Q: What is the target, and where does the binder sit on it?

A: It is a DUF5069 domain-containing protein from Nitrospiraceae. The binder, a nanobody, is modelled on a site of helices and loops that mixes charged and hydrophobic side chains.

Q: The target sequence is: MKEDLDKVKQQARDLRDDKEAPRRPREKLAGYALAARALDKCRATLVGWQGEYLSNCPLDQRWLKFAEIDYQEFRAFVATGATDDEVANWIGQHARKRPQSEIDAWNKKEGAVQLS

The starting nanobody is: EVQLVESGGGLVQAGDSLRLSCTASGRTSSIKTVAWFRQAPGKEREFVSVIRLRRGSTDYADSVRGRFSISADSAKNTVYLQMNSLKPEDTAVYYCAVSRTPDEYLVLLEEYIIHWGQGTQVTVSS

Predicted structure:
Amino acid sequence: MKEDLDKVKQQARDLRDDKEAPRRPREKLAGYALAARALDKCRATLVGWQGEYLSNCPLDQRWLKFAEIDYQEFRAFVATGATDDEVANWIGQHARKRPQSEIDAWNKKEGAVQLS
Amino acid sequence: EVQLVESGGGLVQAGDSLRLSCTASGRTSSIKTVAWFRQAPGKEREFVSVIRLRRGSTDYADSVRGRFSISADSAKNTVYLQMNSLKPEDTAVYYCAVSRTPDEYLVLLEEYIIHWGQGTQVTVSS
């Protein structure tokens, strides 16, 4: 669909100069840890507000690989100006279907900061 | 160019507290994130805590959350790890590590760490 960067900007966090931070890894979107953080960095990057943060970094890829979601497809959807709820629905439709117990285990062991 | 000096380790009993210090010197202006890791005998090194210096935001491994607290004193170029309610399983060599990344969660991947301290031993007897 068509990009709407004005809508993206209305929802983006301004990550320049430590004004704001992306959501923490443990904050869930569509039931996944790391996903809300990946969305914040993606929105910021689309509008030039990423500062020194990196979208599609190895932590973002940890979630994307688990969900089997391509970053460029995710970014293209976010670029339409989709809301958090719309992005969560999109993730639910495009992610590999898994039992909730498998997602819960992944969130605890792989998707949170304590996994080192 | 960066030097890190850890201190504050020692032998204590379960339930005691210790405060570790990590003092940086040299070319410290590029350091944005400081983390503590620990390594127990026979185990892999594990993440303990992290602080983003400018913002002061912090996070912790679940095994220490609520017992350990990380803080910084920018005037002294020093980061502290306050360790309360110590348990025998906290016995390890504790390392401070520094990074140029503002994303304090990238230090979990260790390739973003630019310098490691030499470590300080913490031993907690039962």

With each chain numbered sequentially, not by an antibody scheme, what makes up the starting interface?

A: CDR3 meets the target's basic R37 and K41 and lies against its P25, E52, Y53, P58, L59 and V113. CDR2 reaches target D18, R24 and R26, while CDR1 pairs with target E52. All structures and outcomes here are computed predictions, unconfirmed by experiment.

Q: Binder D103, in CDR3, forms salt bridges with target R37 and K41 and rests against Y53. What does D103N do?

A: Predicted affinity falls sharply, and the starting design stays. The nanobody can no longer be placed reliably. Asparagine is about the size of aspartate but neutral, so the negative charge probably anchors the loop.

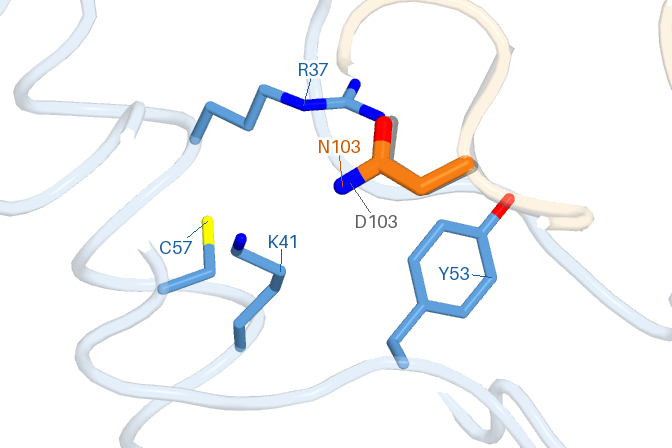
D103N is shown with target R37, K41, Y53 and C57, the old side chain gray, the new one orange and target residues blue. The close-ups each come from a single predicted structure, whose polar contacts are dashed; the text counts only contacts that most of the models share.

Q: Binder T58, in CDR2, makes a backbone hydrogen bond to target R24, and L108, in CDR3, touches target V113. What about T58E with L108Y?

A: The modelled interaction gets weaker, so neither is kept. Y108 reaches target V113 and L115, but E58 has no lasting contact, and binder D59 loses its salt bridge to target R24. Disturbing CDR2 may outweigh the added packing, though the edits are not separated.

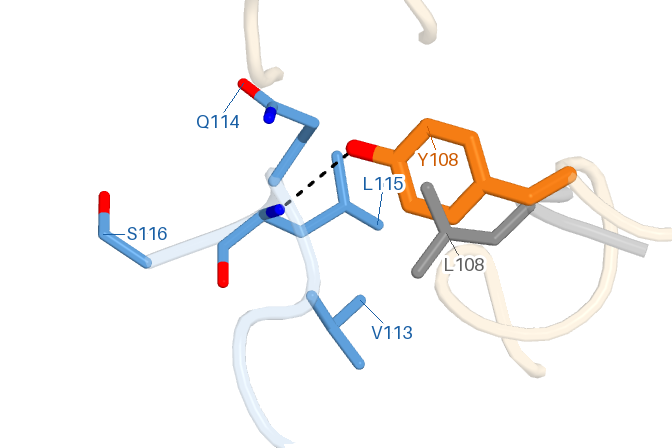
L108Y is shown beside target V113, Q114, L115 and S116.

Q: In CDR3, P102 lies against target E52. How does P102V fare?

A: Predicted affinity rises, making this the best design so far. V102 touches target Y53 as well as E52, and binder L108 picks up target L115. A small branched side chain may fit the aromatic ring better, or removing proline may let the loop settle.

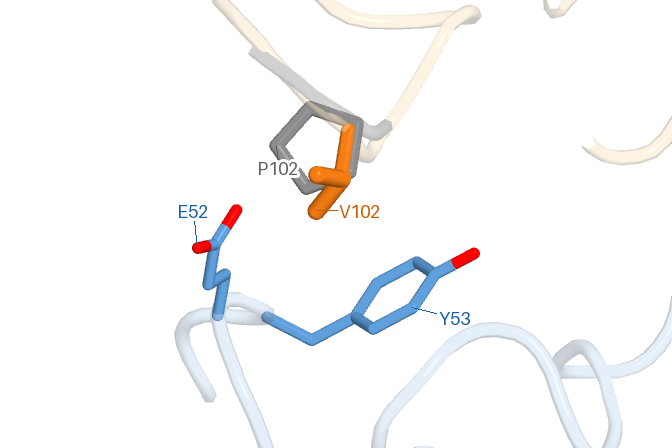
P102V is shown with target E52 and Y53.

Q: Binder V102 now touches target E52 and Y53, and binder L108 touches target V113 and L115. What follows from V102W with L108F?

A: This is a much poorer predicted binder, and both edits are dropped. W102 hydrogen-bonds to target E52 but leaves Y53, while F108 keeps only target L115. Contacts appear elsewhere, but binder T58 loses its bond to target R24. The added bulk plausibly forces the interface to rearrange.

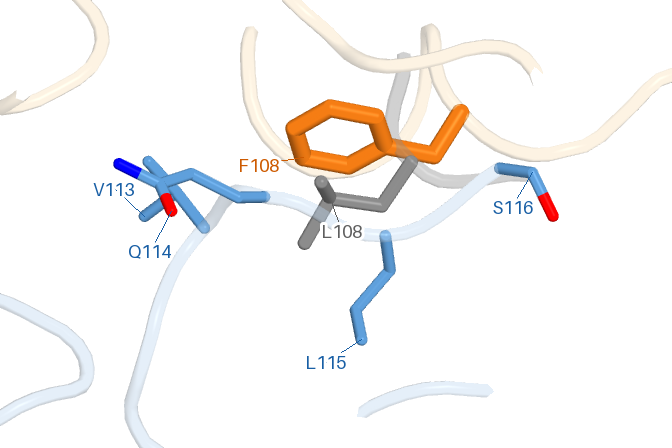
L108F is shown near target V113, Q114, L115 and S116.

Q: Y105, in CDR3, sits against target P25, R37 and V113. What happens with Y105H?

A: Predicted affinity decreases greatly, so tyrosine stays. Histidine still touches target P25 and R37 and hydrogen-bonds to R37, but loses V113. The smaller, more polar ring probably fills this space less well.

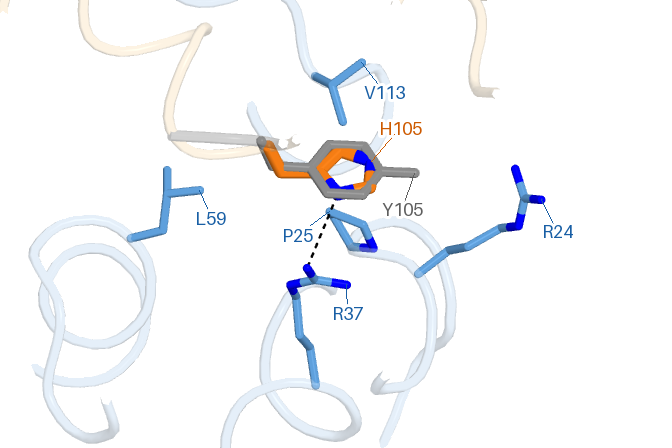
Y105H is shown among target R24, P25, R37, L59 and V113.

Q: What about V102Y with D103L, replacing the valine against target E52 and Y53 and the aspartate paired with target R37 and K41?

A: The pair is predicted to be strongly deleterious and is discarded. No dependable binding arrangement emerges. As with D103N, the lost charge is a likely cause, although the bulky tyrosine may contribute.

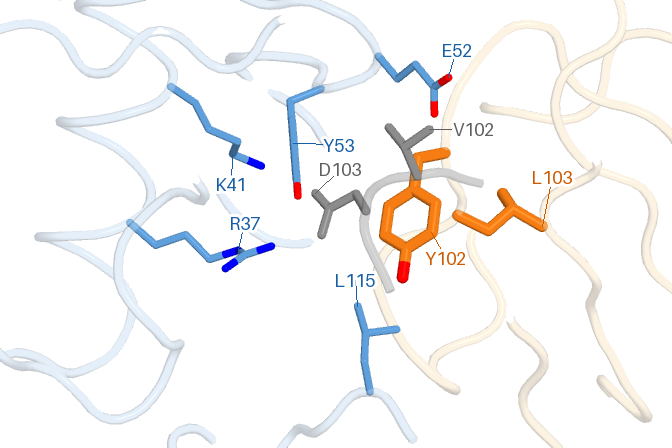
V102Y and D103L are shown with target R37, K41, E52, Y53 and L115.

Q: In CDR3, E104 only grazes target R37 and Y53, and Y112 only grazes target P58. What do E104M and Y112F do together?

A: The modelled interaction gets stronger, and both join P102V in the best design so far. F112 settles against target P58, while M104 just brushes target R24. Losing the hydroxyl may suit the nonpolar proline ring, but neither edit can be credited alone.

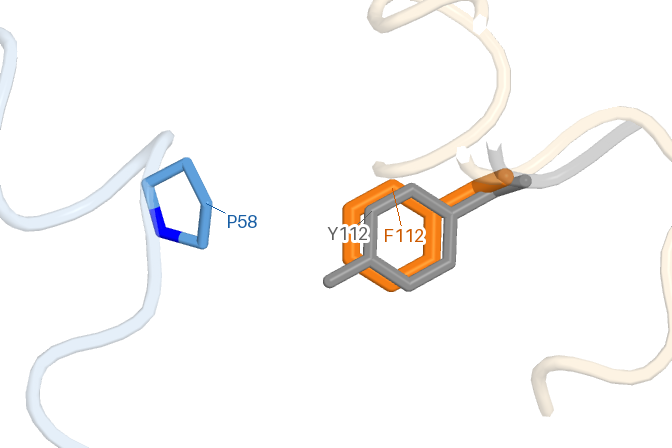
Y112F is shown beside target P58.

Q: V107, in CDR3, has marginal contact with target L115. How does V107Y compare?

A: Predicted affinity falls steeply, and valine stays. The tyrosine finds no stable partner, and binder R55 loses contact with target E20. The large ring may disturb the loop's shape, though the contacts explain little.

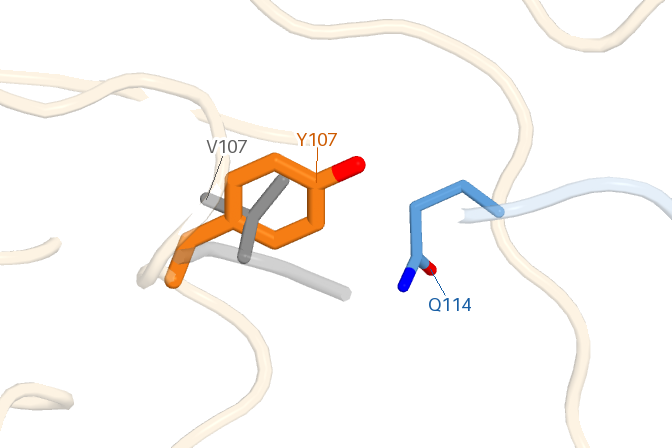
V107Y is shown with target Q114.

Q: Binder D59, in CDR2, has a salt bridge with target R24. What does D59M do?

A: It gives a far poorer predicted binder and is not kept. Methionine makes no consistent contact, and binder D103 also loses its salt bridge with target K41. This charge pair likely helps position the wider interface.

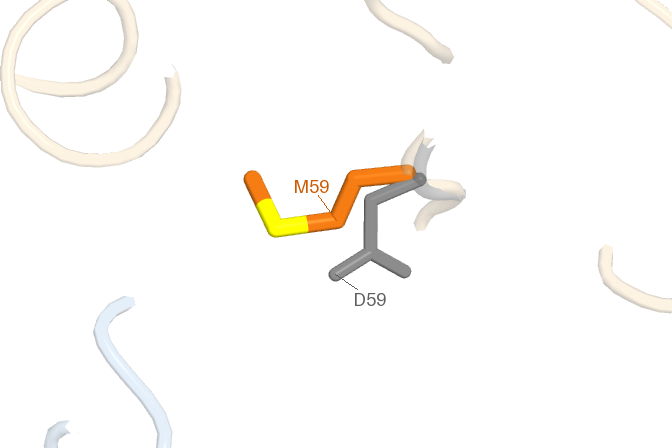
D59M is shown with the old binder laid onto the new pose and no target residue close enough to draw.

Q: Binder R52, in CDR2, pairs with target D18, while L106, in CDR3, skims target C57 and L59. What about R52V with L106F?

A: The modelled interaction gets much weaker, so both are dropped. F106 lies against target L54 and C57, but V52 has no steady partner. The lost salt bridge may be responsible, though crowding by phenylalanine cannot be excluded.

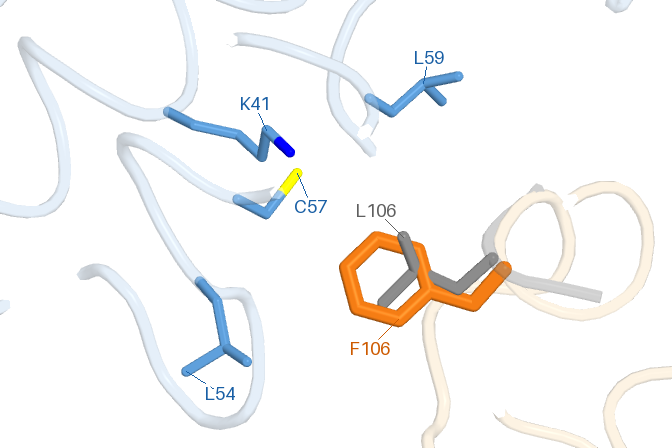
L106F is shown among target K41, L54, C57 and L59.

Q: In the best design so far, binder Y105 hydrogen-bonds to target R24 and touches P25, R37 and V113. What does Y105S do?

A: It is predicted to be highly deleterious, and tyrosine remains. Serine hydrogen-bonds to target R37 but supplies none of the ring's packing. New contacts from binder D59 to target L115 and S116 apparently cannot compensate.

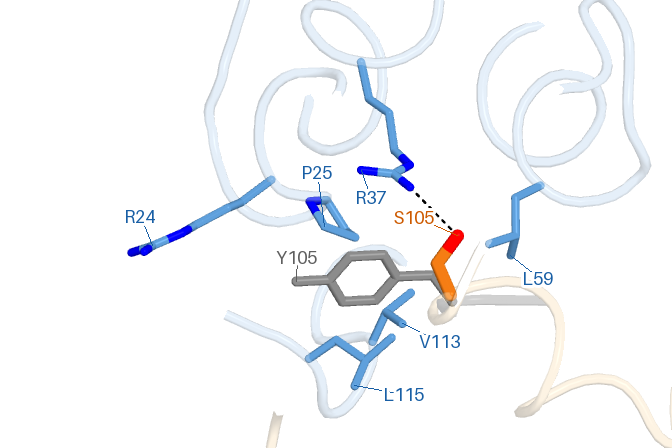
Y105S is shown with target R24, P25, R37, L59, V113 and L115.

Q: R55, in CDR2, hydrogen-bonds to the backbone of target D18 and lies along D18 and E20. How does R55Y fare?

A: Predicted affinity decreases, so arginine stays. Tyrosine bonds to the backbone of target D17 instead and touches D17 and D18, and the nanobody shifts. This acidic stretch probably prefers a flexible, positive side chain.

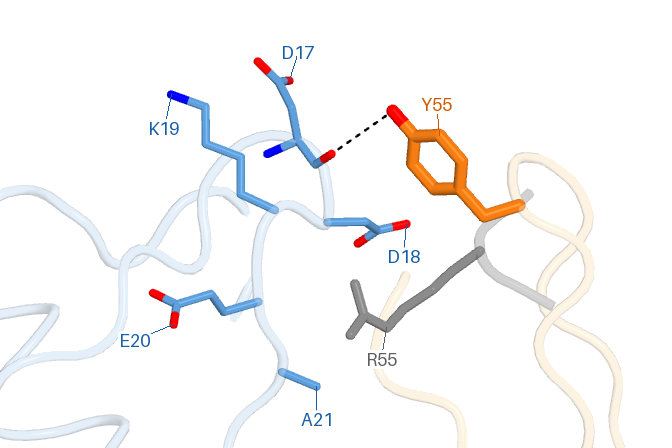
R55Y is shown beside target D17, D18, K19, E20 and A21.

Q: And Y105F, at the binder tyrosine that bonds to target R24 and touches P25, R37 and V113?

A: The modelled interaction gets weaker, and the edit is dropped. Phenylalanine contacts target P25, R37 and L115 but lacks the bond to R24. The loss is milder than with histidine or serine, suggesting that both the large ring and its hydroxyl matter.

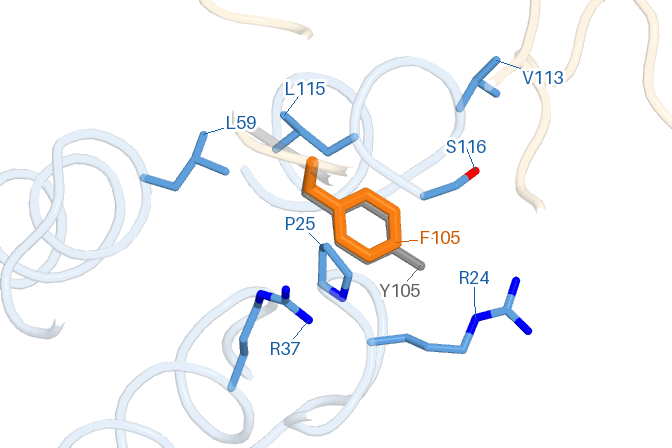
Y105F is shown among target R24, P25, R37, V113 and L115.

Q: Binder R52 pairs with target D18, and binder R55 contacts target D18 and E20. What happens with R52Q and R55W?

A: Predicted affinity falls, and both arginines stay. Q52 makes no lasting contact, while W55 touches and hydrogen-bonds to target D18. Binder R54 replaces binder K32 in pairing with target E52, and binder V102 loses target Y53. Removing positive charge beside an acidic patch is a plausible cause.

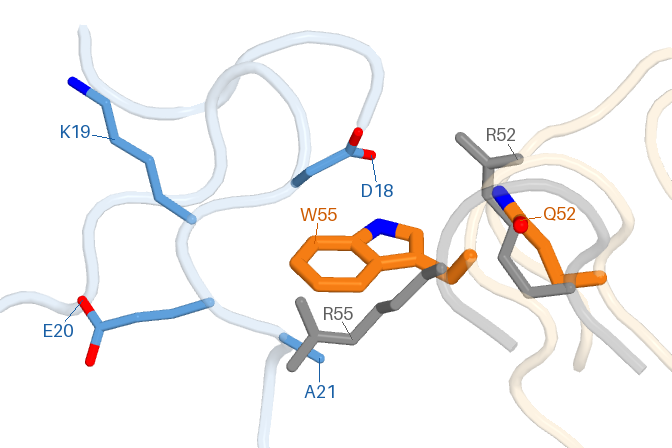
R55W and R52Q are shown with target D18, K19, E20 and A21.

Q: L109, in CDR3, rests on target P58. What does L109F do?

A: Predicted affinity increases, and the edit joins the best design so far. Phenylalanine spans target P58, L59 and R62. Its broad, flat ring likely covers more of this helical surface than leucine can.

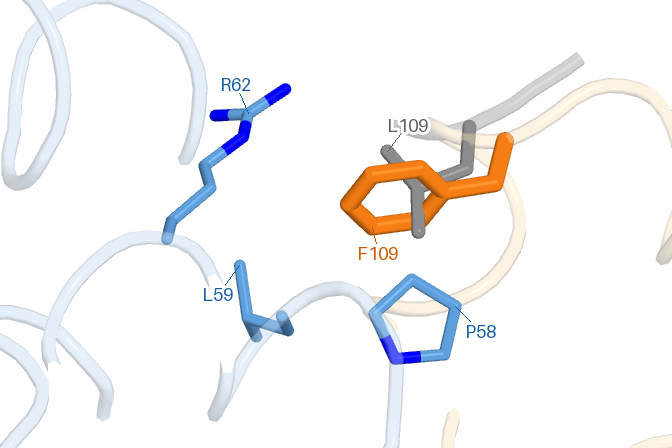
L109F is shown beside target P58, L59 and R62.

Q: E111, in CDR3, makes only glancing contact with target P58. What about E111R?

A: It is predicted to be neutral and is not carried forward. Arginine lies against target P58 but gains no salt bridge, so charge seems to matter little here.

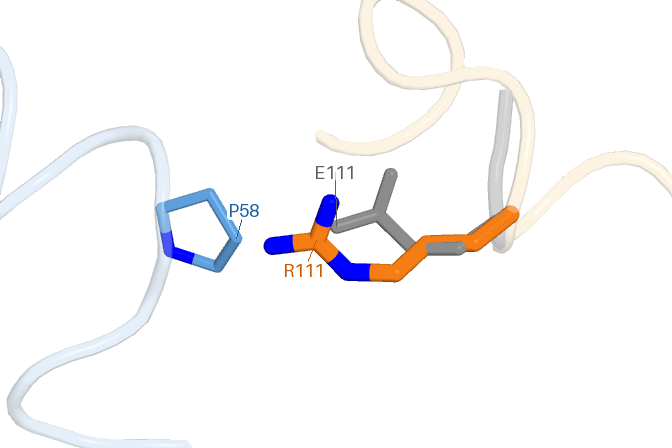
E111R is shown with target P58.

Q: Binder T58 bonds to target R24 through its backbone. How does T58V compare?

A: Predicted affinity is essentially unchanged, and threonine stays. Valine keeps the same bond, presumably because its similar branched shape leaves the backbone in place.

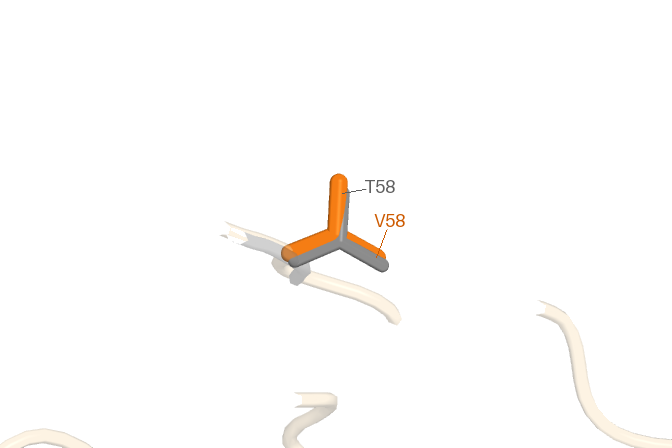
T58V is shown with no target residue near enough to draw.

Q: Binder M104 just brushes target R24. What does M104Y do?

A: The design is a much poorer predicted binder, so methionine stays. Tyrosine finds no stable contact, and binder T58 loses its backbone bond to target R24. The rigid ring may disturb the arrangement around that arginine.

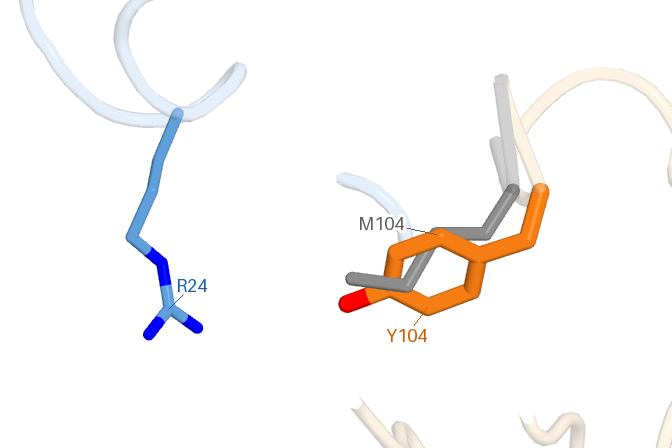
M104Y is shown beside target R24.

Q: Which design is best overall?

A: The one carrying P102V, E104M, L109F and Y112F, all in CDR3. It is a far better predicted binder than the start, with a confidently modelled interface.

Its sequence is: EVQLVESGGGLVQAGDSLRLSCTASGRTSSIKTVAWFRQAPGKEREFVSVIRLRRGSTDYADSVRGRFSISADSAKNTVYLQMNSLKPEDTAVYYCAVSRTVDMYLVLFEEFIIHWGQGTQVTVSS

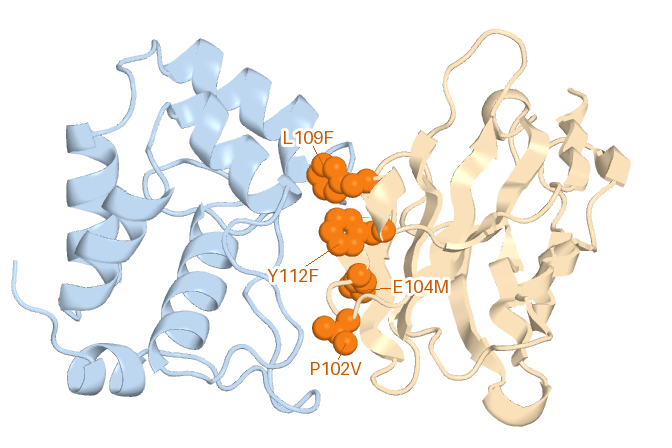
The final complex is shown with the target pale blue, the binder pale orange and the side chains that differ from the start as orange spheres.

Q: What does this target want from a binder?

A: The predictions favor matched charges: aspartate at binder 103 for target R37 and K41, aspartate at binder 59 for target R24, and arginine at binder 55 for the patch around target D18. Binder R52 probably helps too, though it changes only alongside other edits. Binder 105 is best as tyrosine, which lies against target P25 and R37 and hydrogen-bonds to R24.

Around these anchors, they favor hydrophobic side chains sized to the surface: valine at binder 102 against target E52 and Y53, and phenylalanine at binder 109 over target P58, L59 and R62. Binder M104 and F112 are supported as a pair. The changes to avoid are neutralizing the paired charges, shrinking binder Y105, and placing large aromatic rings at binder 55, 104 or 107, and possibly at 102 or 108.